Scientist: The target is ADP-ribose pyrophosphatase: MGRRCRMGEFPRPALTADAALVRHGDTGWEILLVKRGRPPFAGRWALPGGFVDEYEPPEDAARRELEEETGIRFDGPLALVGVYGGPGRDPRGWTVSVVFAGIADADDLGAATAGDDADDAAWHPLESVPDLAFDHADIVSDVRRWLGREQRV

The starting binder is a nanobody: EVQLVESGGGLVQPGGSLRLSCAASGFIDRIATVGWFRQAPGQEREFVALITIYGGITDYEDSAKGRFTISRDNAKNTVYLQMNSLKPEDTGVYFCAAIEYKEYVTEEYDYWGQGTQVTVSS

Predicted starting complex, target first:
């Protein structure tokens, strides 16, 4: 087991990218979530997302992970919501997530289908999300604020 | 180097309570997460609960949620598992484990204690 020296080196967190895809459903705004199948937070819901691959732009990682985990290919605009790197946000180690949001047209999307690492994928009311993994409850609060700004155009 | 020492196990009747302690020593400044695991005879070790040292984020396996509480006493460098409403299926050896901060994420714990026996029977 090696320890990294911080002087003379560039410490690096693991980088993840998450996609907050929202749509206007019949009864209000909905957000696409996946149910985690493994610890940590097994049985809890989370934003679709995962680790950024070598040389992969974070926005591309968010789109890729969204499709891998939910079966939904979203090609529309993604906006940056924020960067989340509080120590301890991920019990597996030091992580930083770049979170993007997009607005889906309900007519353009099929049913969500859980991918390899998720037990389920589903649209949930944005105002009443289920119990969320990691710091994703804080992230969803920021998504709601972002969406409010988008609606003022 | 980090050393973990569990204590607080014992024999208890169903519905009873125990508080397990995990005392850490050594290079504890680099500990990111402390977890509790249990192993029943003839079974694989299974996750029970975890707490992140910064931020205090916790997670529990489903059967423990609502009955068990993980907490940390920063002054004593000790993590506790308060176990209430104990059931016979909670019987096993309980291990404390810790993950160090690294440049990569892992579900693999770096340090393990020797374990403390918890037996729930009438």
């Amino acid at each position: 087991m090696g320890r990294r020296c911080r002087m003379g080196e560039f410490p690096r967190p693991a980088l993840t990218a998450d996609a907050a895809l929202v749509r206007h459903g019949d009864t209000g705004w909905e957000i696409l979530l996946v149910k985690r199948g493994r610890p940590p937070f097994a049985g809890r819901w989370a934003l679709p997302g995962g680790f950024v691959d070598e040389y992969e732009p974070p926005e591309d990682a968010a789109r890729r992970e969204l499709e891998e985990e939910t079966g939904i290919r979203f090609d529309g605009p993604l906006a940056l919501v924020g960067v989340y790197g509080g120590p301890g946000r991920d019990p597996r180690g030091w992580t930083v997530s770049v979170v993007f949001a997009g607005i889906a047209d309900a007519d353009d999307l099929g049913a969500a289908t859980a991918g390899d690492d998720a037990d389920d994928a589903a649209w949930h009311p944005l105002e009443s999300v289920p119990d969320l993994a990691f710091d994703h409850a804080d992230i969803v609060s920021d998504v709601r604020r972002w969406l409010g700004r988008e609606q003022r155009v | 180097e980090v050393q973990l020492v569990e204590s607080g196990g014992g024999l208890v009747q169903p519905g009873g309570s125990l508080r397990l302690s995990c005392a850490a020593s050594g290079f504890i400044d680099r500990i990111a997460t402390v977890g509790w695991f249990r192993q029943a005879p003839g079974q694989e070790r299974e996750f029970v609960a975890l707490i992140t040292i910064y931020g205090g984020i916790t997670d529990y396996e489903d059967s423990a949620k609502g009955r068990f509480t993980i907490s940390r006493d920063n002054a004593k460098n000790t993590v506790y598992l308060q176990m209430n409403s104990l059931k016979p299926e909670d019987t096993g050896v309980y291990f404390c484990a810790a993950i160090e901060y690294k440049e990569y994420v892992t579900e693999e714990y770096d340090y393990w204690g020797q374990g403390t026996q918890v037996t729930v029977s009438s």

Where do they meet?

Colleague: Mainly at two target loops, Pro87 to Trp94 and Arg38 to Ala42. All three of the binder's CDR loops touch the first, and CDR2 and CDR3 also reach the second. Numbering is sequential along each chain, not by an antibody scheme. Nothing here is measured; every structure and effect is predicted.

Scientist: Say we engineer A32V into the binder. Gain, loss, or no real change in predicted binding?

Colleague: No real change. Neither alanine nor valine at this CDR1 position keeps a contact with the target, although binder Tyr101 now meets target Trp94. The starting design remains the incumbent, our best so far.

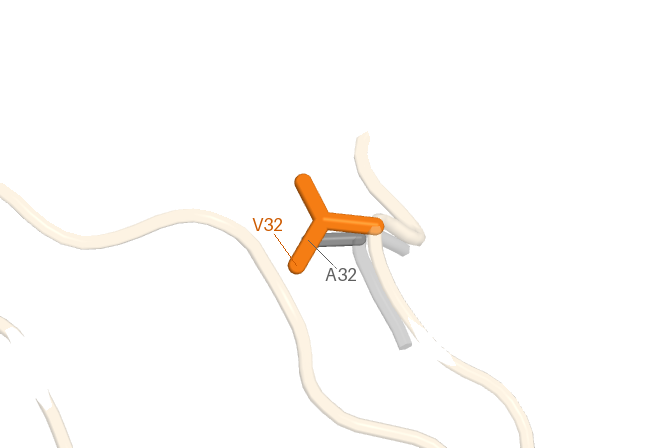
A32V, with the old side chain gray and the new one orange; target residues, blue in close-ups, are too distant to appear here. Throughout, dashed lines are the polar contacts of just the one model drawn; the description keeps to bonds found in a majority of the models.

Scientist: Is D59K/T106D an improvement or a regression over the incumbent?

Colleague: A large predicted regression. Binder Asp59 in CDR2 hydrogen-bonds to the backbone of target Phe41, and Thr106 in CDR3 pairs backbone to backbone with target Arg92. The variant cannot be placed reliably on the target. Reversing the charge at 59 may be responsible, but either mutation could contribute.

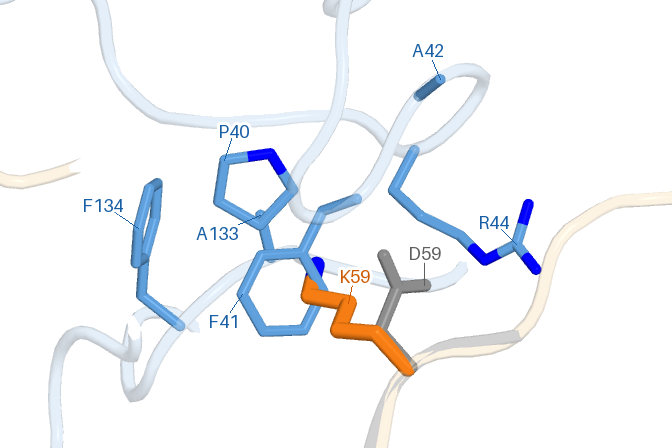
D59K laid onto the earlier design's pose, near target Pro40, Phe41 and Arg44.

Scientist: How would you describe the impact of T33V/T52Y?

Colleague: Strongly negative, the predictions suggest. Binder Thr33 in CDR1 and Thr52 in CDR2 hydrogen-bond to the target backbone at Pro91 and Gly88, respectively. Valine lacks a hydroxyl and tyrosine is much bulkier, either of which could explain why no convincing complex emerges.

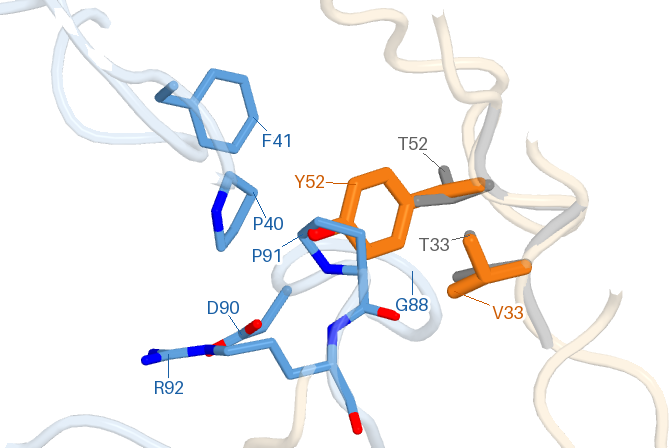
T33V/T52Y laid onto the earlier design's pose, near target Gly88, Asp90 and Pro91.

Scientist: Would the binder be expected to bind better or worse after T33A alone?

Colleague: Far worse, apparently. Alanine cannot make threonine's side-chain hydrogen bond to target Pro91, and the binder's placement becomes uncertain. That hydroxyl looks like an anchor.

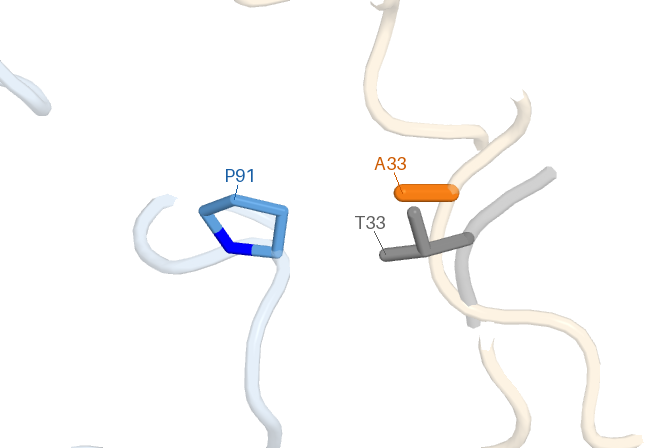
T33A beside target Pro91.

Scientist: Is predicted binding better after Y54R, or not?

Colleague: Better, yes, and this variant becomes the incumbent. In CDR2, arginine rests against target Pro87 as tyrosine does. Salt bridges from binder Asp62 to target Arg44 and from binder Glu107 to target Arg38 disappear, so the contacts don't explain the gain.

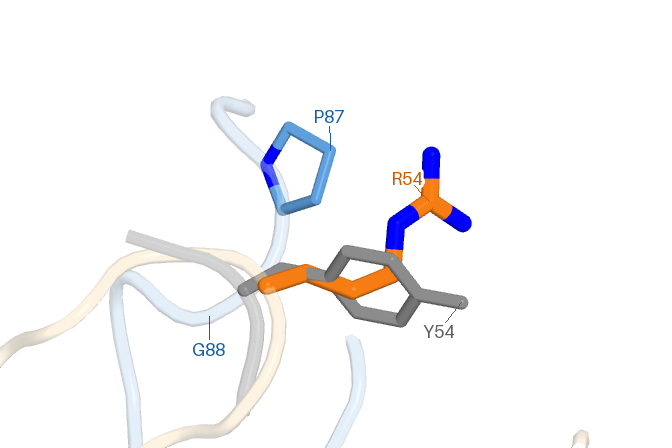
Y54R beside target Pro87 and Gly88.

Scientist: Say we introduce D59L. Gain, loss, or no real change?

Colleague: A large predicted loss, with no dependable binding geometry. Leucine could in principle lie against target Phe41, but it cannot reproduce aspartate's hydrogen bond to that residue's backbone. The polar group seems essential here.

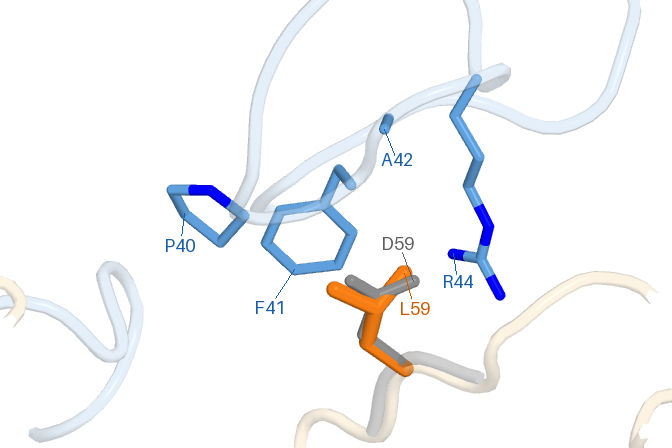
D59L near target Pro40, Phe41, Ala42 and Arg44.

Scientist: Is A32V/T33S an improvement or a regression?

Colleague: A predicted improvement, and both mutations carry forward. Binder Ser33 keeps the hydrogen bond to target Pro91, while Val32 reaches target Pro91 and Gly93, which alanine does not. Elsewhere, binder Phe47 and Leu50 pick up target Pro39 and Pro40, respectively, and binder Arg54 forms a backbone hydrogen bond with target Gly88. Since A32V alone is neutral in the starting design, the smaller serine may let the loop settle closer, but no variant isolates T33S.

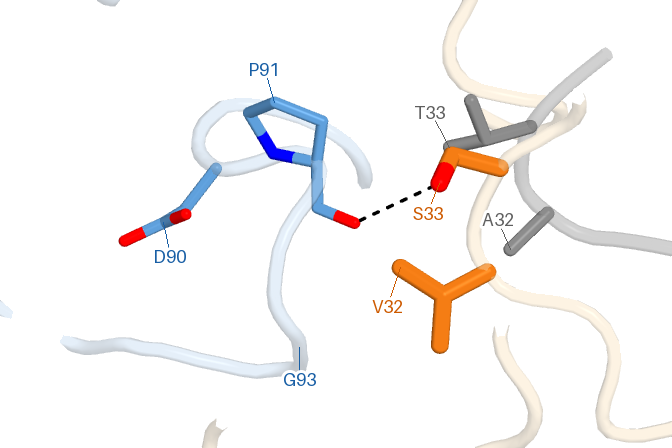
A32V/T33S near target Asp90, Pro91 and Gly93.

Scientist: How would you describe the impact of L50V?

Colleague: Positive in the prediction, so it joins the incumbent. The shorter CDR2 side chain stays against target Pro91 but lets go of Pro40. Binder Val32 also loses target Pro91, and binder Ile57 loses target Arg89. Perhaps valine eases crowding, though the lost contacts alone don't account for a gain.

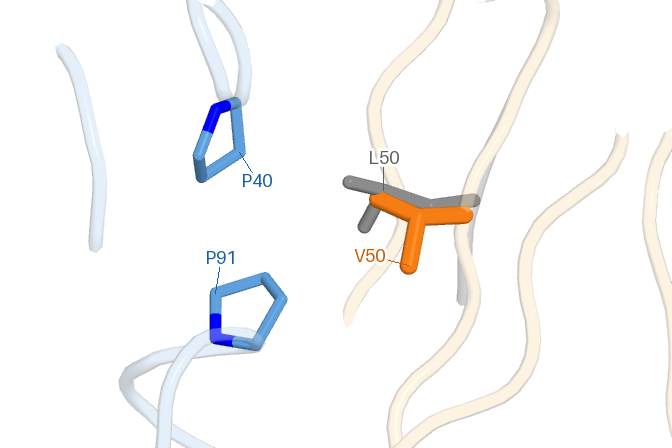
L50V near target Pro40 and Pro91.

Scientist: Would modelled binding be better or worse after R30Y/I57W?

Colleague: Worse, apparently. Binder Arg30 in CDR1 and Ile57 in CDR2 only graze the target. The new tyrosine hydrogen-bonds to the backbone of target Arg4 and lies against Arg4 and Arg6, while the tryptophan covers target Gly88, Arg89, Phe134 and Asp135. These added contacts leave the decline unexplained; a larger interface need not be a better one.

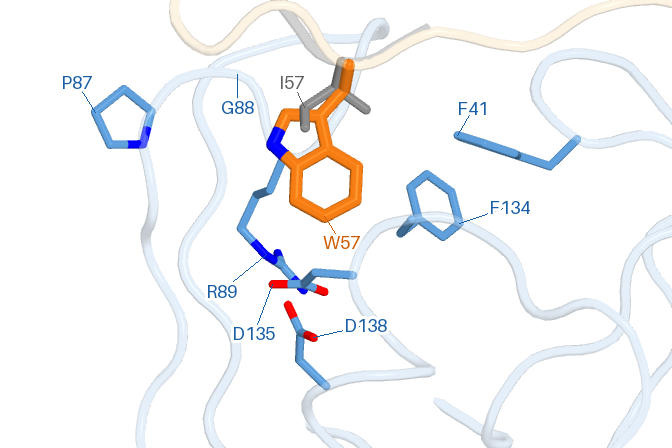
I57W near target Gly88, Arg89, Phe134 and Asp135.

Scientist: Is predicted binding better after G55I/D59V, or not?

Colleague: No, it's far worse, and the binder has no credible placement. Binder Gly55 in CDR2 just brushes target Pro87, and isoleucine could strain that turn. Valine at 59 cannot keep the hydrogen bond to target Phe41, which echoes D59L, although the two effects can't be separated here.

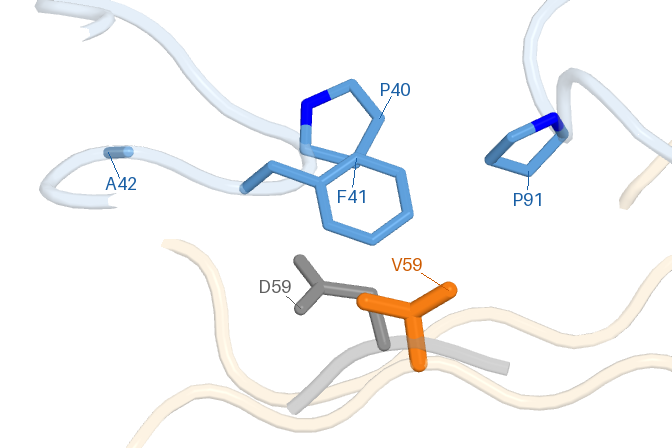
D59V near target Pro40, Phe41, Ala42 and Pro91.

Scientist: Say we put Y104K/V105P into CDR3. Gain, loss, or no real change?

Colleague: A predicted gain, and both enter the incumbent. Binder Pro105 keeps valine's contacts with target Phe51, Arg92 and Gly93 and adds Ala14. Binder Lys104 skims target Phe51, whereas tyrosine has no lasting contact, and binder Glu103 loses its salt bridge to target Arg12. Proline may stiffen the loop in a fitting shape, but the credit belongs to the pair.

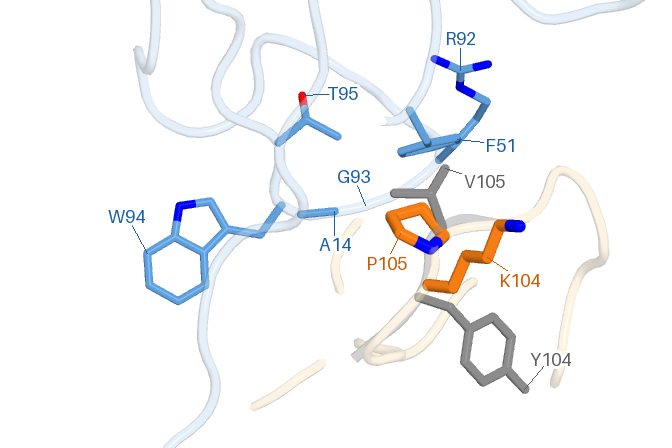
Y104K/V105P near target Ala14, Phe51, Arg92 and Gly93.

Scientist: Is D29S an improvement or a regression?

Colleague: Neither; it is predicted to perform on par, so binder Asp29 stays. Neither side chain at this CDR1 position engages the target consistently. Binder Arg30 leaves target Pro11 and binder Glu100 loses its salt bridge to target Arg6, without evident cost.

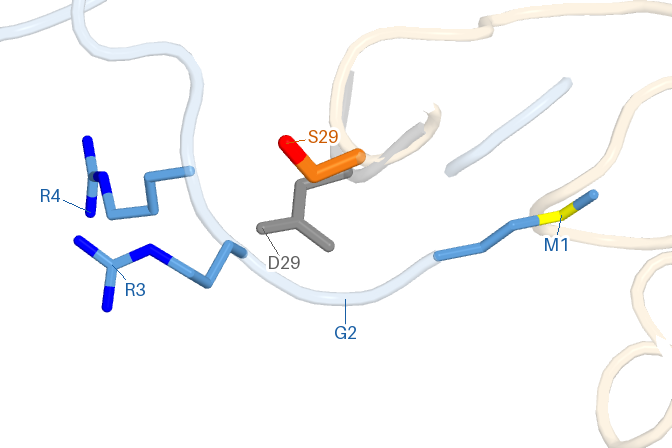
D29S near target Met1, Gly2, Arg3 and Arg4.

Scientist: How would you describe the impact of T58M/I99S?

Colleague: Negative, by prediction. Position 58 in CDR2 hardly reaches target Phe41 with either side chain. In CDR3, Ile99 lies against target Arg92, whereas serine makes only glancing contact with Pro91 and Arg92. Lost nonpolar support is the likelier cause, though neither mutation appears alone.

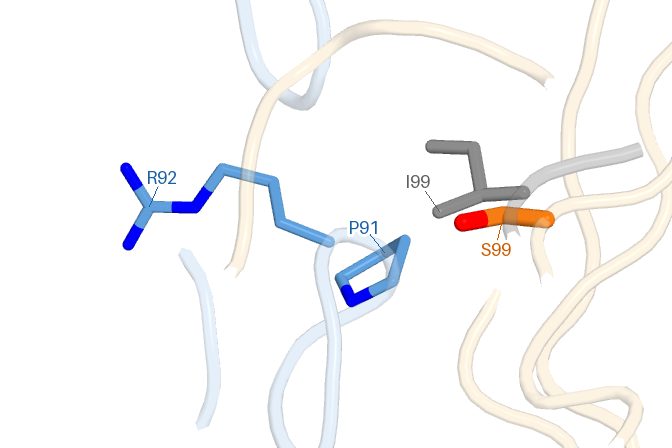
I99S beside target Pro91 and Arg92.

Scientist: Would you expect better or worse binding after E107D?

Colleague: Neither; predicted binding is similar, and the incumbent stands. Its CDR3 Glu107 now forms salt bridges with target Arg36 and Arg38. The shorter aspartate loses Arg36 but keeps Arg38 and still lies against target Arg92, which appears sufficient.

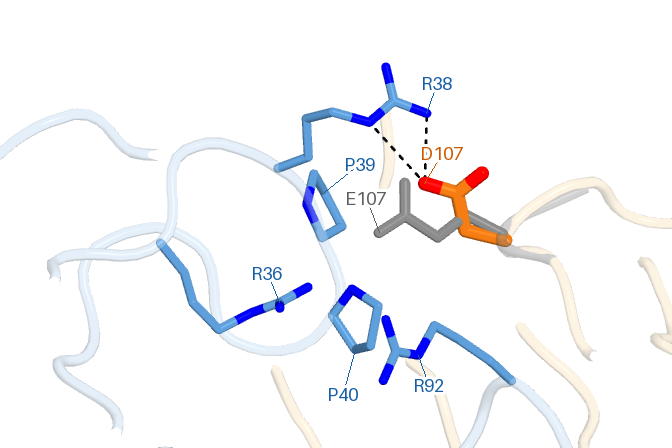
E107D near target Arg36, Arg38 and Arg92.

Scientist: Is computed binding better after F27D, or not?

Colleague: Not better; about unchanged, so binder Phe27 stays. Its ring, in CDR1, leans on target Arg6, while aspartate finds no stable partner despite the opposite charge. Binder Glu100 loses its bridge to target Arg6 as binder Glu103 regains one with target Arg12. This edge of the interface seems forgiving.

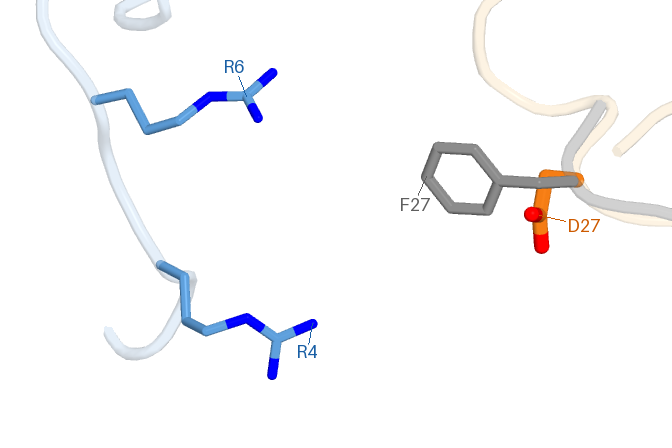
F27D near target Arg4 and Arg6.

Scientist: Say we engineer S33V. Gain, loss, or no real change?

Colleague: A large predicted loss. Valine still touches target Pro91 but cannot hydrogen-bond to it as serine does. Binder Val32 also loses target Gly93, and binder Glu100 its bridge to target Arg6. Together with T33A, this suggests that nonpolar contact cannot replace the hydroxyl.

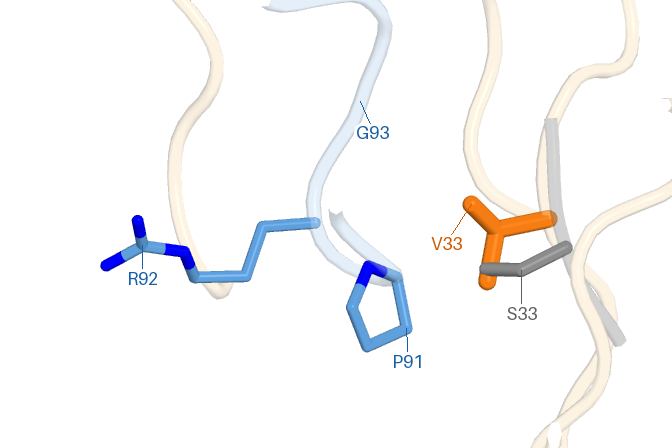
S33V near target Pro91, Arg92 and Gly93.

Scientist: Which design comes out best overall?

Colleague: The one carrying A32V/T33S/L50V/Y54R/Y104K/V105P. It is predicted to be far better than the start, with a confidently modelled interface: EVQLVESGGGLVQPGGSLRLSCAASGFIDRIVSVGWFRQAPGQEREFVAVITIRGGITDYEDSAKGRFTISRDNAKNTVYLQMNSLKPEDTGVYFCAAIEYKEKPTEEYDYWGQGTQVTVSS

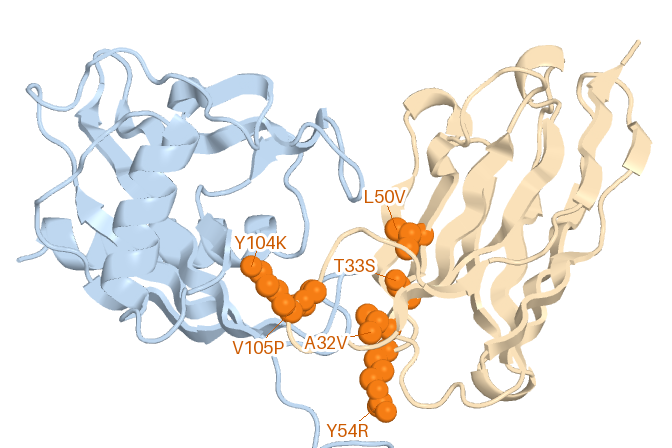
The whole final complex, with the target pale blue, the binder pale orange and side chains that differ from the start as orange spheres.

Scientist: So what does this target want from a binder?

Colleague: The predictions favor small polar side chains that hydrogen-bond to its loop backbones: a hydroxyl at binder position 33 for target Pro91, and aspartate at 59 for target Phe41. Binder Thr52 makes a similar bond to target Gly88, though its importance is never isolated.

Around those anchors, they favor compact nonpolar residues: binder Val32, Val50, Ile99 and Pro105 against the target stretch from Pro91 to Gly93. Of these, only Val50 is supported by a single mutation. Arginine is also preferred to tyrosine at binder position 54, beside target Pro87. Binder positions 27 and 29 tolerate the changes tried, and either acid serves at 107.

They argue against removing the polar group at 33 or 59, and against adding bulky aromatics merely to touch more of the target.